Fitting an antibody Fv to a YCII-related protein

An arginine sits on a helix of the YCII-related domain-containing protein from Harpellales, offering a binder a long aliphatic stem to lie against and a charged tip that donates hydrogen bonds. Around it is a mostly helical surface that mixes nonpolar, acidic and basic side chains. The binder here is an antibody Fv, with a heavy chain (HC) and a light chain (LC). All structures and binding changes that follow come from a computer model judging predicted interfaces, and none is measured.

Target sequence: MIQQNPKYFYFIIHESTDPIHVARKPSVVDEHVAYLKTIKAESYLQSAAVIKNKDGDYIGAILLCRADSEHHAKSLIENDPFVKDGIWDINTLKVHEVLIMHI

Starting design: VH: QVQLQQSGAELVKPGASVKLSCKASGYTFTSYYIYWVKQRPGQGLEWIGEINPRFDSTNFNEKFKSKATLTVDKSSSTAYMQLSSLTSEDSAVYYCTRGSFFDYWGQGTLVTVSA VL: DIQMTQSPASLSVSVGETVTITCRASENIKKMLAWYQQKQGKSPQLLVYAASNLADGVPSRFSGSGSGTQYSLKINSLQSEDFGSYYCQHQYKRPYTFGGGTKLEIK

In silico complex, binder last:
Amino acid sequence: MIQQNPKYFYFIIHESTDPIHVARKPSVVDEHVAYLKTIKAESYLQSAAVIKNKDGDYIGAILLCRADSEHHAKSLIENDPFVKDGIWDINTLKVHEVLIMHI
Amino acid sequence: QVQLQQSGAELVKPGASVKLSCKASGYTFTSYYIYWVKQRPGQGLEWIGEINPRFDSTNFNEKFKSKATLTVDKSSSTAYMQLSSLTSEDSAVYYCTRGSFFDYWGQGTLVTVSA
Amino acid sequence: DIQMTQSPASLSVSVGETVTITCRASENIKKMLAWYQQKQGKSPQLLVYAASNLADGVPSRFSGSGSGTQYSLKINSLQSEDFGSYYCQHQYKRPYTFGGGTKLEIK
Repeated sequence: MIQQNPKYFYFIIHESTDPIHVARKPSVVDEHVAYLKTIKAESYLQSAAVIKNKDGDYIGAILLCRADSEHHAKSLIENDPFVKDGIWDINTLKVHEVLIMHI
Repeated sequence: QVQLQQSGAELVKPGASVKLSCKASGYTFTSYYIYWVKQRPGQGLEWIGEINPRFDSTNFNEKFKSKATLTVDKSSSTAYMQLSSLTSEDSAVYYCTRGSFFDYWGQGTLVTVSA
Repeated sequence: DIQMTQSPASLSVSVGETVTITCRASENIKKMLAWYQQKQGKSPQLLVYAASNLADGVPSRFSGSGSGTQYSLKINSLQSEDFGSYYCQHQYKRPYTFGGGTKLEIK
């Protein structure tokens, strides 16, 4: 097959509610940003957004990923340094396969 | 309740190896790093390294890179540290800890290296 | 590697007094500093994380402060159960190094 039909997945993940783990962000953020740049350059990460509460605090993220399968897409998120260090709570992960509308 | 239960004291000869265990309970084992810390009698604390139980990935203090090997068994929620080529400098108490800022500690395992 | 210089190395004080222990980092650690208490024959226990946040269950007589390269642990109204050793540690970048410790003796 010369061309493949890529699949797209939205991921919703929340930060840990344990303040001790979230307090680690300043020491992990550079690795996190470098990881996101890597998977964007590999054409897996399509977009990323932060979730804010009504007080303006960042409480999670929404990611759009292109991947071969849901399993592949989940592995991309699980390799994020924020997941590895428990800053993002993997137990809050929600995954939806989506069709991208070009309008 | 989070608990880290470490294996019992070891008395070993120079040149041998030992494998220390750290059994975790009271939380989702794969959600937190396990760290290892060395304390020589009457001395301070040294960070040895860490393992991510979800991905089996490790980072080491350069001082311990050739000394320590870190592994996990997810099915038993147990982390292991193997120390190789033991010398008297390796006689110490070894702790496992969990999570950011080392919020929970095992009780420690005494390793004594003696001819 | 980031070096942590802790002082004093030892201290002898009376119950009810106020104690300050200091920790200096060789470079800015952006408040990624922890304080631990170790009682004789026991494992360390977390007192303070991220420079100023008390860990759960730690009495309010303990407080942490500092930024950049200079950090302090303060113990107000010292109690007899506070004797032991105290260690700072940074967790800004690997390797995560500890201060040399402060032995607190109560007399």

Numbering runs sequentially along each chain and follows no antibody scheme. Binder residues carry HC or LC, and residues without a chain label belong to the target.

The arginine is Arg24. In the starting model, HC Ser100 and HC Phe101 of CDR-H3 rest against it and LC Tyr96 hydrogen bonds to it, while CDR-H1 and CDR-H2 reach a second patch that includes Glu78, Lys84 and Asp85. Each variant is made from the working design, the best one so far.

The first variant combines HC N52E in CDR-H2 with HC F101T in CDR-H3. Computed binding goes down sharply. HC Asn52 hydrogen bonds to the backbone of Lys84, and HC Phe101 lies across Ile20, Ala23 and Arg24, but the variant has no reliable placement on the target. Threonine offers much less nonpolar surface than a ring, and glutamate lacks the amide's donor group, so either edit could be responsible. Neither is kept.

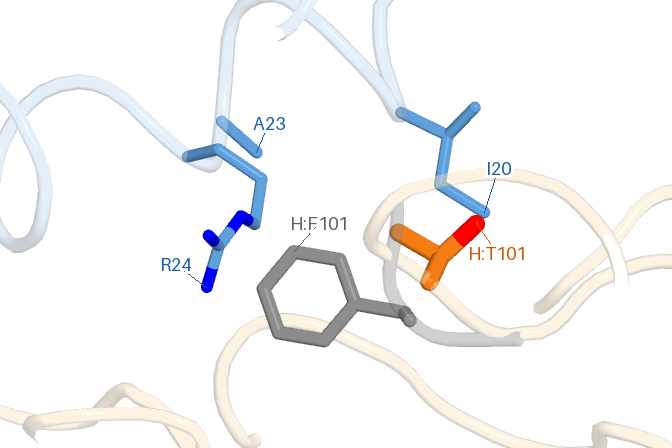
HC F101T is overlaid on the earlier design's pose beside target Ile20, Ala23 and Arg24, with the old side chain gray, the new one orange and target residues blue. Only one of the repeated predictions is pictured each time, with dashes for its possible hydrogen bonds; the text follows the consensus of the predictions, so the two can differ.

The next edit is LC Y92R in CDR-L3, and it is predicted to destabilize the complex severely. The tyrosine rests on Ser27, whereas with arginine the model cannot settle on a bound arrangement. A flexible, positive side chain may be a poor substitute for a flat ring along the helix that bears Arg24. The tyrosine stays.

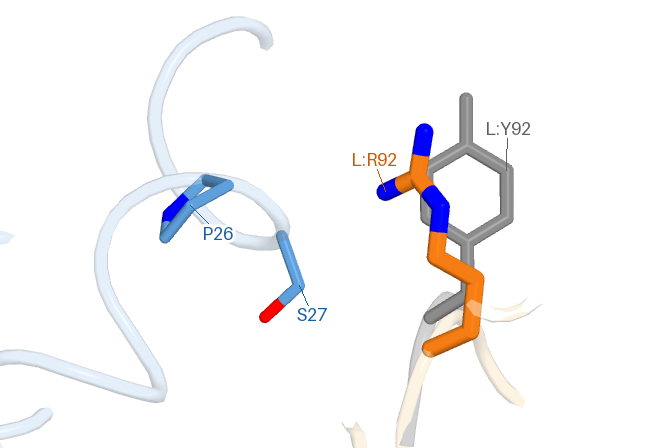
LC Y92R is shown with target Pro26 and Ser27.

Pairing HC F101I with LC M32A in CDR-L1 sends computed binding far down. The original residues cover adjoining parts of the site, HC Phe101 from Ile20 to Arg24 and LC Met32 at Pro26 and Ser27. No dependable structure shows the new contacts. Both replacements are nonpolar but smaller, which suggests that hydrophobic character needs the proper size and shape, though the edits cannot be judged separately. The pair is dropped.

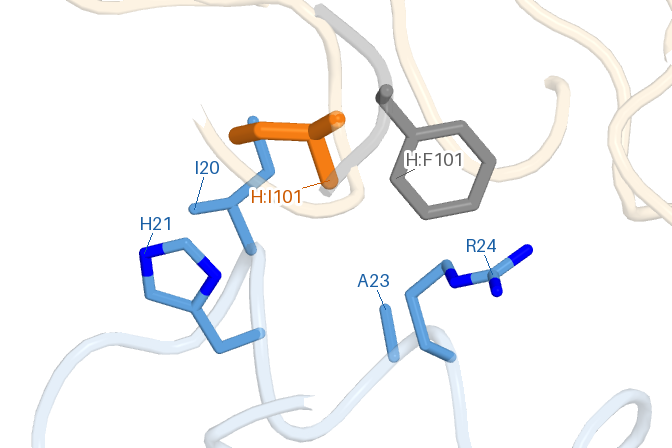
HC F101I is laid onto the earlier pose among target Ile20, His21, Ala23 and Arg24.

Another variant carries HC N52D and HC R54Y, both in CDR-H2. The predicted destabilization is large, and the starting design remains in place. The edits replace the amide that bonds to the Lys84 backbone and the arginine that leans on Ile90, and the Fv's position becomes uncertain. Together they make the loop more negative, which plausibly suits a patch containing Glu78 and Asp85 poorly.

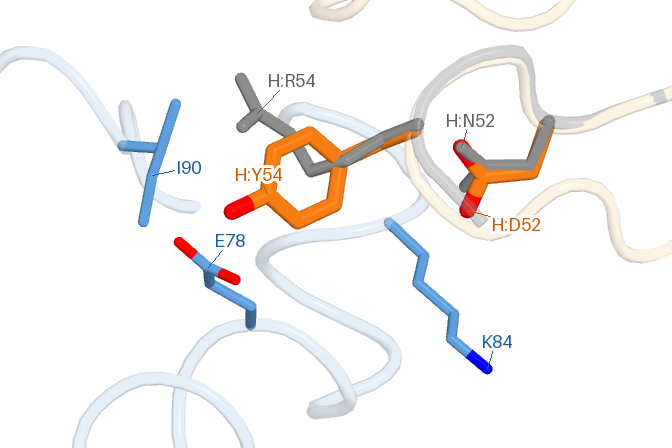
HC R54Y and HC N52D are overlaid on the earlier pose near target Glu78, Lys84 and Ile90.

With HC S31N in CDR-H1 and HC N52F, computed binding goes up. HC Phe52 gives up the backbone hydrogen bond and instead lies against Lys84, whose methylene chain is a reasonable partner for a ring. HC Ser31 only grazes Ile90 and Asn91, and the asparagine extends this light contact to Val83 and Lys84. Elsewhere, HC Arg54 meets Glu78 and HC Phe55 meets Asn79, while close approaches of like charges disappear between HC Asp103 and Asp18 and between LC Arg94 and Arg24. The gain cannot be assigned to one edit, and both enter the working design.

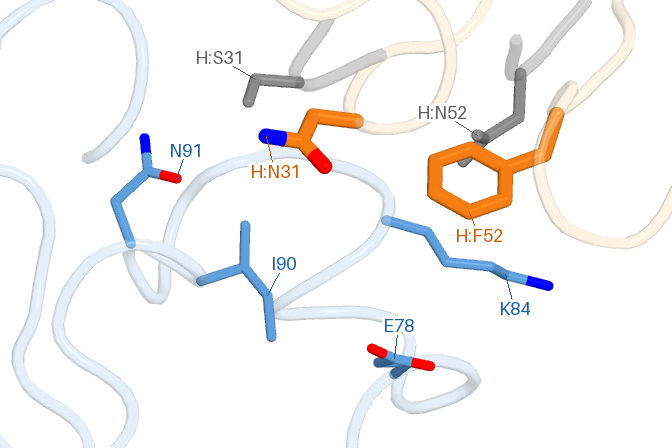
HC S31N and HC N52F appear with target Glu78, Lys84, Ile90 and Asn91.

HC R54L together with HC F101Y is predicted to destabilize the new complex greatly. Leucine removes a positive side chain from beside Glu78, and tyrosine adds a hydroxyl to the ring covering Ile20, Ala23 and Arg24. Lost attraction or an awkwardly buried polar group could explain the result, but there is no trustworthy bound model to decide between them. Both edits are discarded.

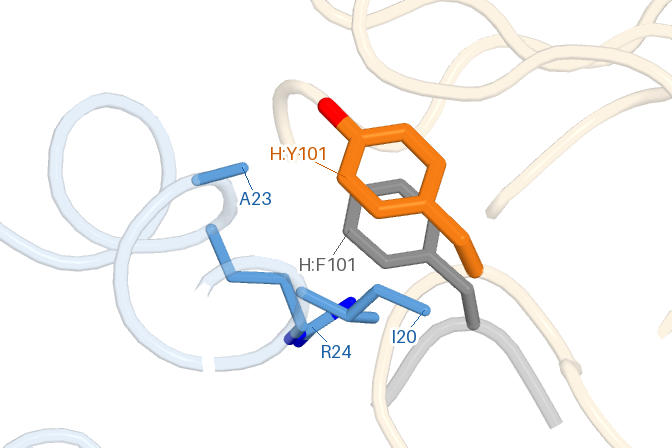
HC F101Y is drawn beside target Ile20, Ala23 and Arg24.

After the single edit HC Y33E in CDR-H1, computed binding goes down steeply. HC Tyr33 lies against Lys84 and Asp85, and the glutamate variant finds no clear seat. Although an acid might pair with the lysine, repulsion from Asp85 and loss of the ring probably count for more. The working design is unchanged.

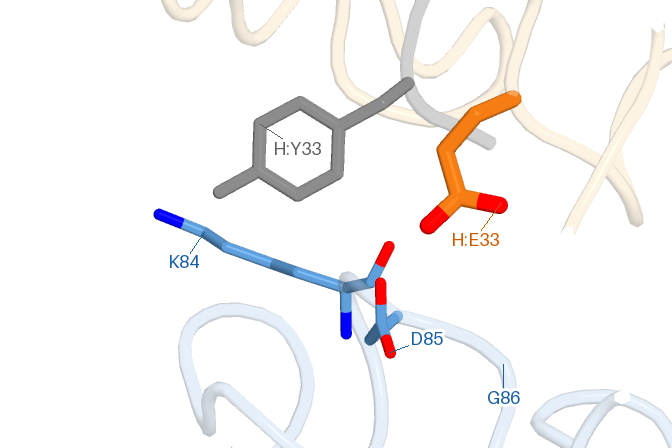
HC Y33E is shown with target Lys84, Asp85 and Gly86.

Combining HC Y32Q with HC Y33E also takes computed binding far down, and the variant is set aside. It removes the ring of HC Tyr32 from His21 as well as the neighboring ring from Lys84 and Asp85, leaving the interface unresolved. Since HC Y33E causes a large loss alone, little can be learned about the glutamine.

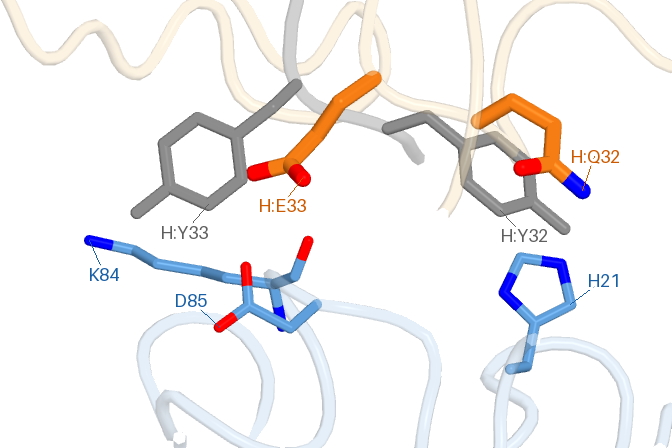
HC Y33E and HC Y32Q appear near target His21, Lys84 and Asp85.

The next variant joins HC S100I in CDR-H3 to LC Y96F in CDR-L3, and is predicted to destabilize the complex strongly. HC Ser100 fits against Ile20, His21 and Arg24 and hydrogen bonds to His21, while LC Tyr96 hydrogen bonds to Arg24. Each edit removes a hydroxyl, and isoleucine adds branched bulk. The variant cannot be placed with confidence, so lost hydrogen bonds and crowding are only likely causes. Both hydroxyls are retained.

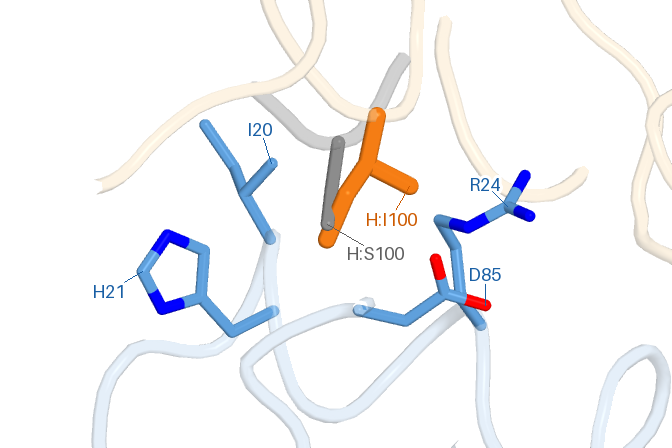
HC S100I is drawn among target Ile20, His21, Arg24 and Asp85.

With LC Y92H, computed binding goes down. Histidine only brushes Ser27, where tyrosine sits firmly. HC Ser100 also loses its contact with Ile20, and a new salt bridge from HC Arg54 to Glu78 does not make up the difference. The loss is milder than with LC Y92R, consistent with a preference for a ring, and a large one. Tyrosine is kept.

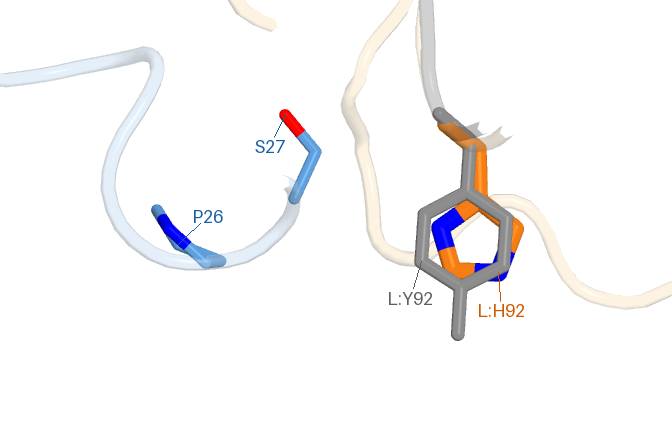
LC Y92H appears beside target Pro26 and Ser27.

HC R54D, made alone, brings a large predicted destabilization and is not adopted. The arginine lies against Glu78, and the aspartate variant has no well-defined bound position. A short acid facing another acid would be expected to lose packing and add repulsion.

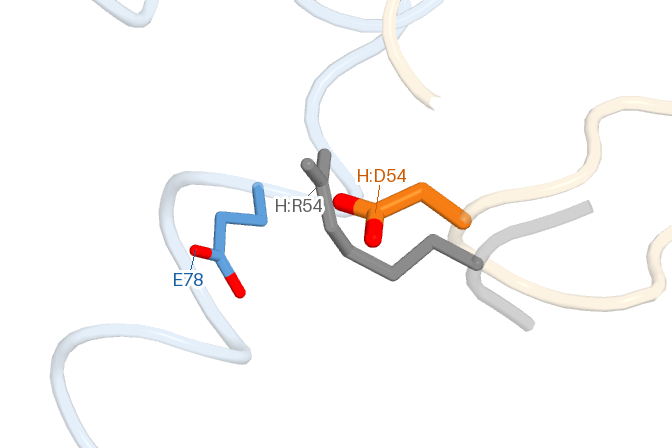
HC R54D is laid onto the earlier pose next to target Glu78.

The edit HC Y33M drives computed binding down a long way. Methionine replaces the ring on Lys84 and Asp85, and no convincing complex emerges. Because this side chain is neutral, negative charge is not the only liability here. It may lack both the broad face of tyrosine and a polar group suited to Asp85. The working design keeps its tyrosine.

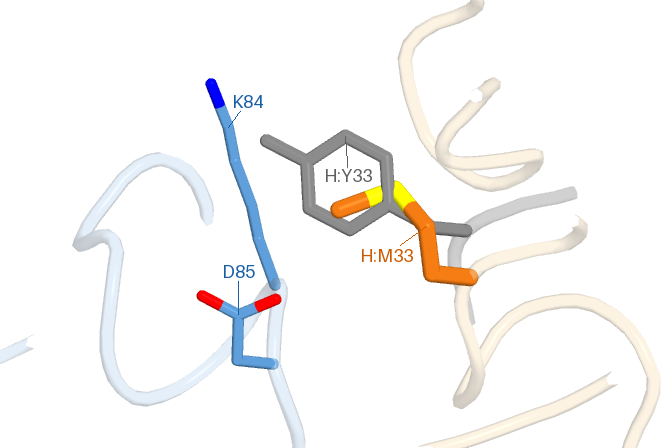
HC Y33M is shown against target Lys84 and Asp85.

A variant with HC N31K and the framework edit LC Y49L is predicted to destabilize the complex heavily. HC Asn31 makes only glancing contacts, whereas LC Tyr49 covers Pro19, Ile20 and Ala23. Leucine may cover that nonpolar stretch less well, or lysine may fit badly at the edge. With the new contacts undetermined, the cause stays open, and neither edit goes forward.

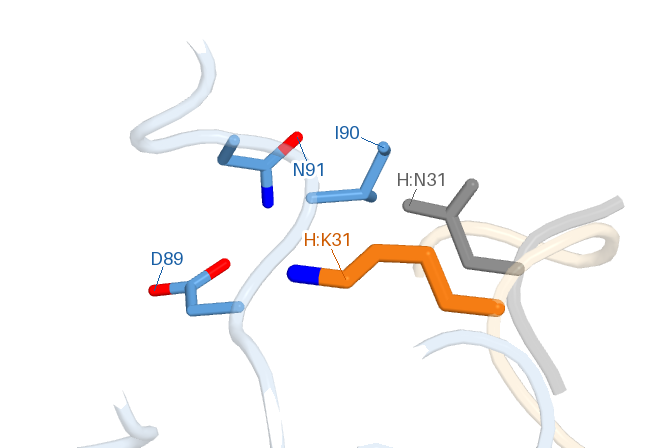
HC N31K is overlaid on the earlier pose by target Asp89, Ile90 and Asn91.

HC F55L in CDR-H2 and HC D103Y in CDR-H3 are together predicted to stabilize the complex. Leucine touches Glu78 and Asn79 just as phenylalanine does, and tyrosine takes over the aspartate's contact with Ile20. HC Arg54 gains a salt bridge to Glu78 and a contact with Ile90, while LC Tyr49 leaves Pro19. A ring should suit Ile20 better than a carboxylate, and the smaller leucine may give the adjacent arginine room, but neither effect is isolated. Both edits join the working design.

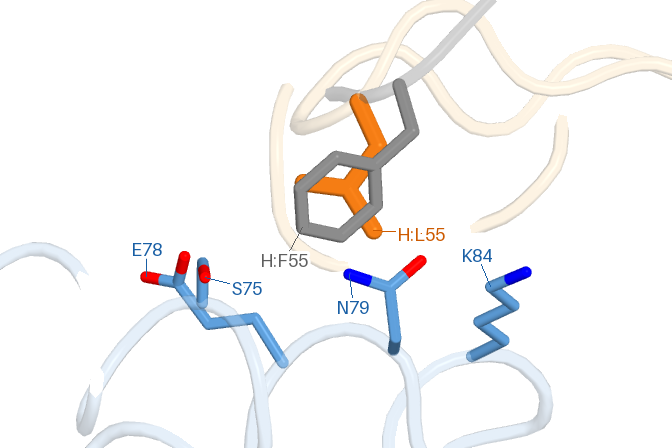
HC F55L is drawn with target Ser75, Glu78, Asn79 and Lys84.

Next comes HC Y33K, and computed binding goes up. Lysine preserves the tyrosine's contact with Lys84 and adds a salt bridge to Asp85, although the backbone hydrogen bond between LC Gln91 and Arg24 is lost. Read alongside the glutamate and methionine variants, this suggests that the position responds mainly to the charge of Asp85, despite the target lysine next door. HC Lys33 is carried forward.

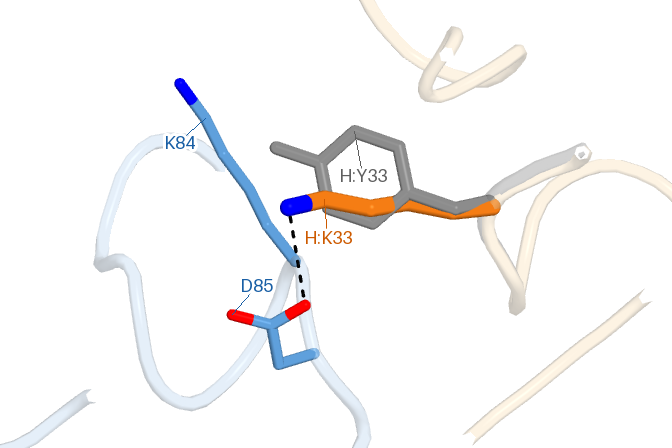
HC Y33K appears with target Lys84 and Asp85.

Changing the same position by HC K33W is predicted to destabilize the complex. Tryptophan rests on Lys84 and Asp85, with a hydrogen bond to Asp85 in place of the salt bridge. The bond from LC Gln91 to Arg24 returns, but CDR-H2 contacts change: HC Phe52 loses Val83, HC Arg54 loses Ile90, and HC Leu55 trades Glu78 for Lys84. The large ring appears to disturb its neighbors as well as forfeiting the charge pair, and lysine stays.

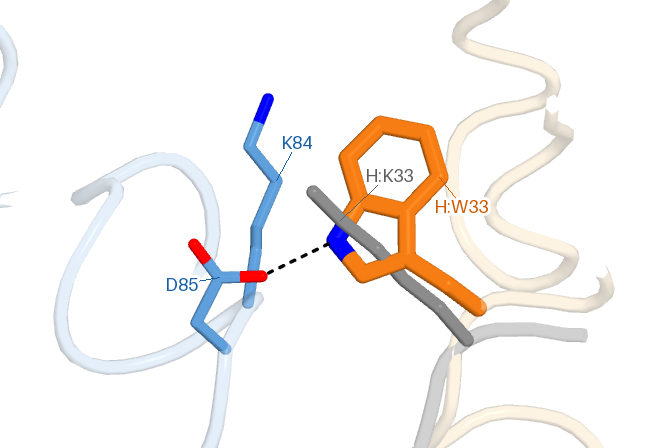
HC K33W is shown beside target Lys84 and Asp85.

LC Q91N in CDR-L3 leaves computed binding essentially level. The shorter amide keeps the backbone hydrogen bond with Ser27 and gains packing and hydrogen bonding with Arg24, while LC Tyr92 comes off Ser27. The gains and the loss may cancel, so a richer set of contacts at one residue need not help the whole interface. Glutamine remains.

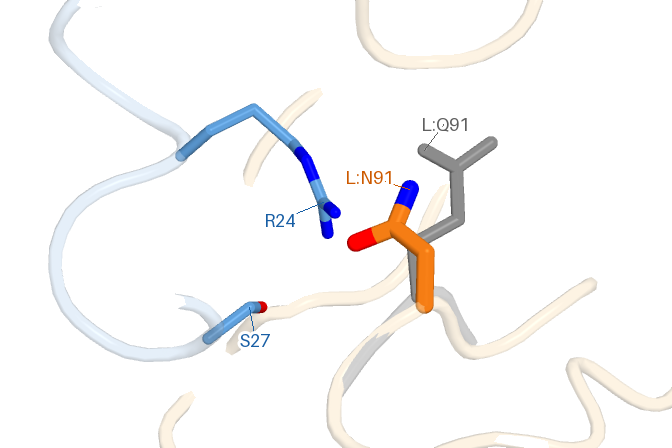
LC Q91N is drawn with target Arg24 and Ser27.

When HC Y35A in CDR-H1 accompanies HC S100Y, computed binding goes down. HC Tyr35 skims Arg24 and Asp85, and alanine makes no lasting contact. HC Tyr100 touches only Arg24, giving up the serine's contacts with Ile20 and His21, including the hydrogen bond. LC Gln91 regains its backbone bond with Arg24. The ring may be too large for the serine's place, though the alanine could also contribute. Neither edit is kept.

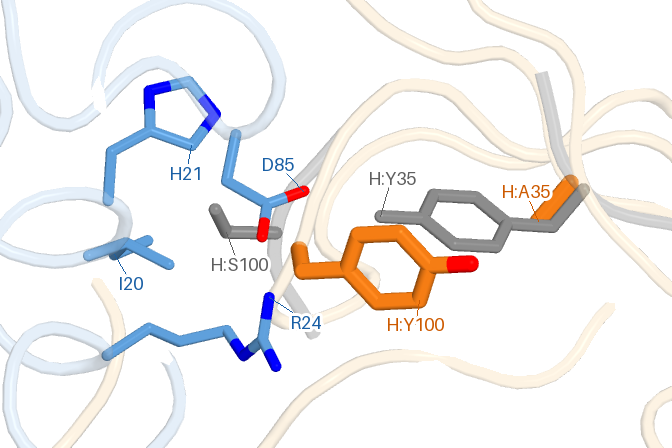
HC S100Y and HC Y35A appear among target Ile20, His21, Arg24 and Asp85.

The best design overall is therefore the working design carrying HC S31N, Y33K, N52F, F55L and D103Y, with the LC unchanged. Its computed binding is far above that of the start, and its interface is predicted with confidence. In that model HC Asn31 also hydrogen bonds to Asn91, and LC Arg94 forms a salt bridge with Glu31.

Final design: VH: QVQLQQSGAELVKPGASVKLSCKASGYTFTNYKIYWVKQRPGQGLEWIGEIFPRLDSTNFNEKFKSKATLTVDKSSSTAYMQLSSLTSEDSAVYYCTRGSFFYYWGQGTLVTVSA VL: DIQMTQSPASLSVSVGETVTITCRASENIKKMLAWYQQKQGKSPQLLVYAASNLADGVPSRFSGSGSGTQYSLKINSLQSEDFGSYYCQHQYKRPYTFGGGTKLEIK

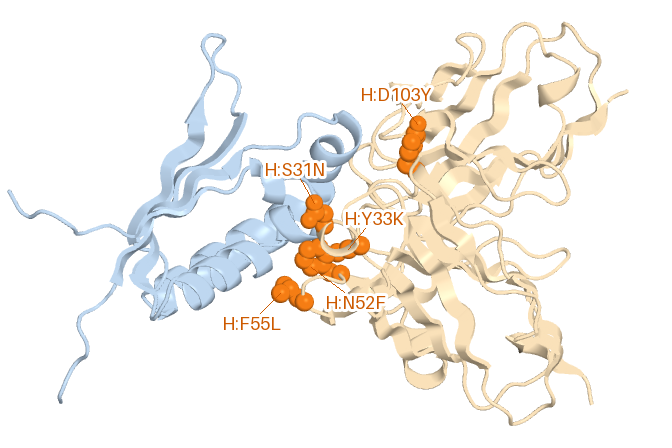
The whole final complex is shown with the target pale blue, the binder pale orange and the side chains that differ from the start as orange spheres.

Along the target stretch from Ile20 to Ser27, the predictions favor broad aromatic or nonpolar side chains: HC Tyr32, HC Phe101, HC Tyr103, LC Met32, LC Tyr49 and LC Tyr92. Among these they favor a small hydrogen bonding residue, HC Ser100, for His21, and the hydroxyl of LC Tyr96 for Arg24. Only LC Tyr92 is tested alone, so the other preferences are less certain.

On the second patch, the predictions favor long positive side chains, HC Lys33 for Asp85 and HC Arg54 for Glu78, flanked by nonpolar packing from HC Phe52 and HC Leu55 and an amide at HC Asn31. They argue most directly against acids at HC positions 33 and 54, methionine or tryptophan at HC position 33, and arginine or histidine at LC position 92. More tentatively, they advise against an acid at HC position 52, added bulk at HC position 100, and replacing the phenylalanine at HC position 101.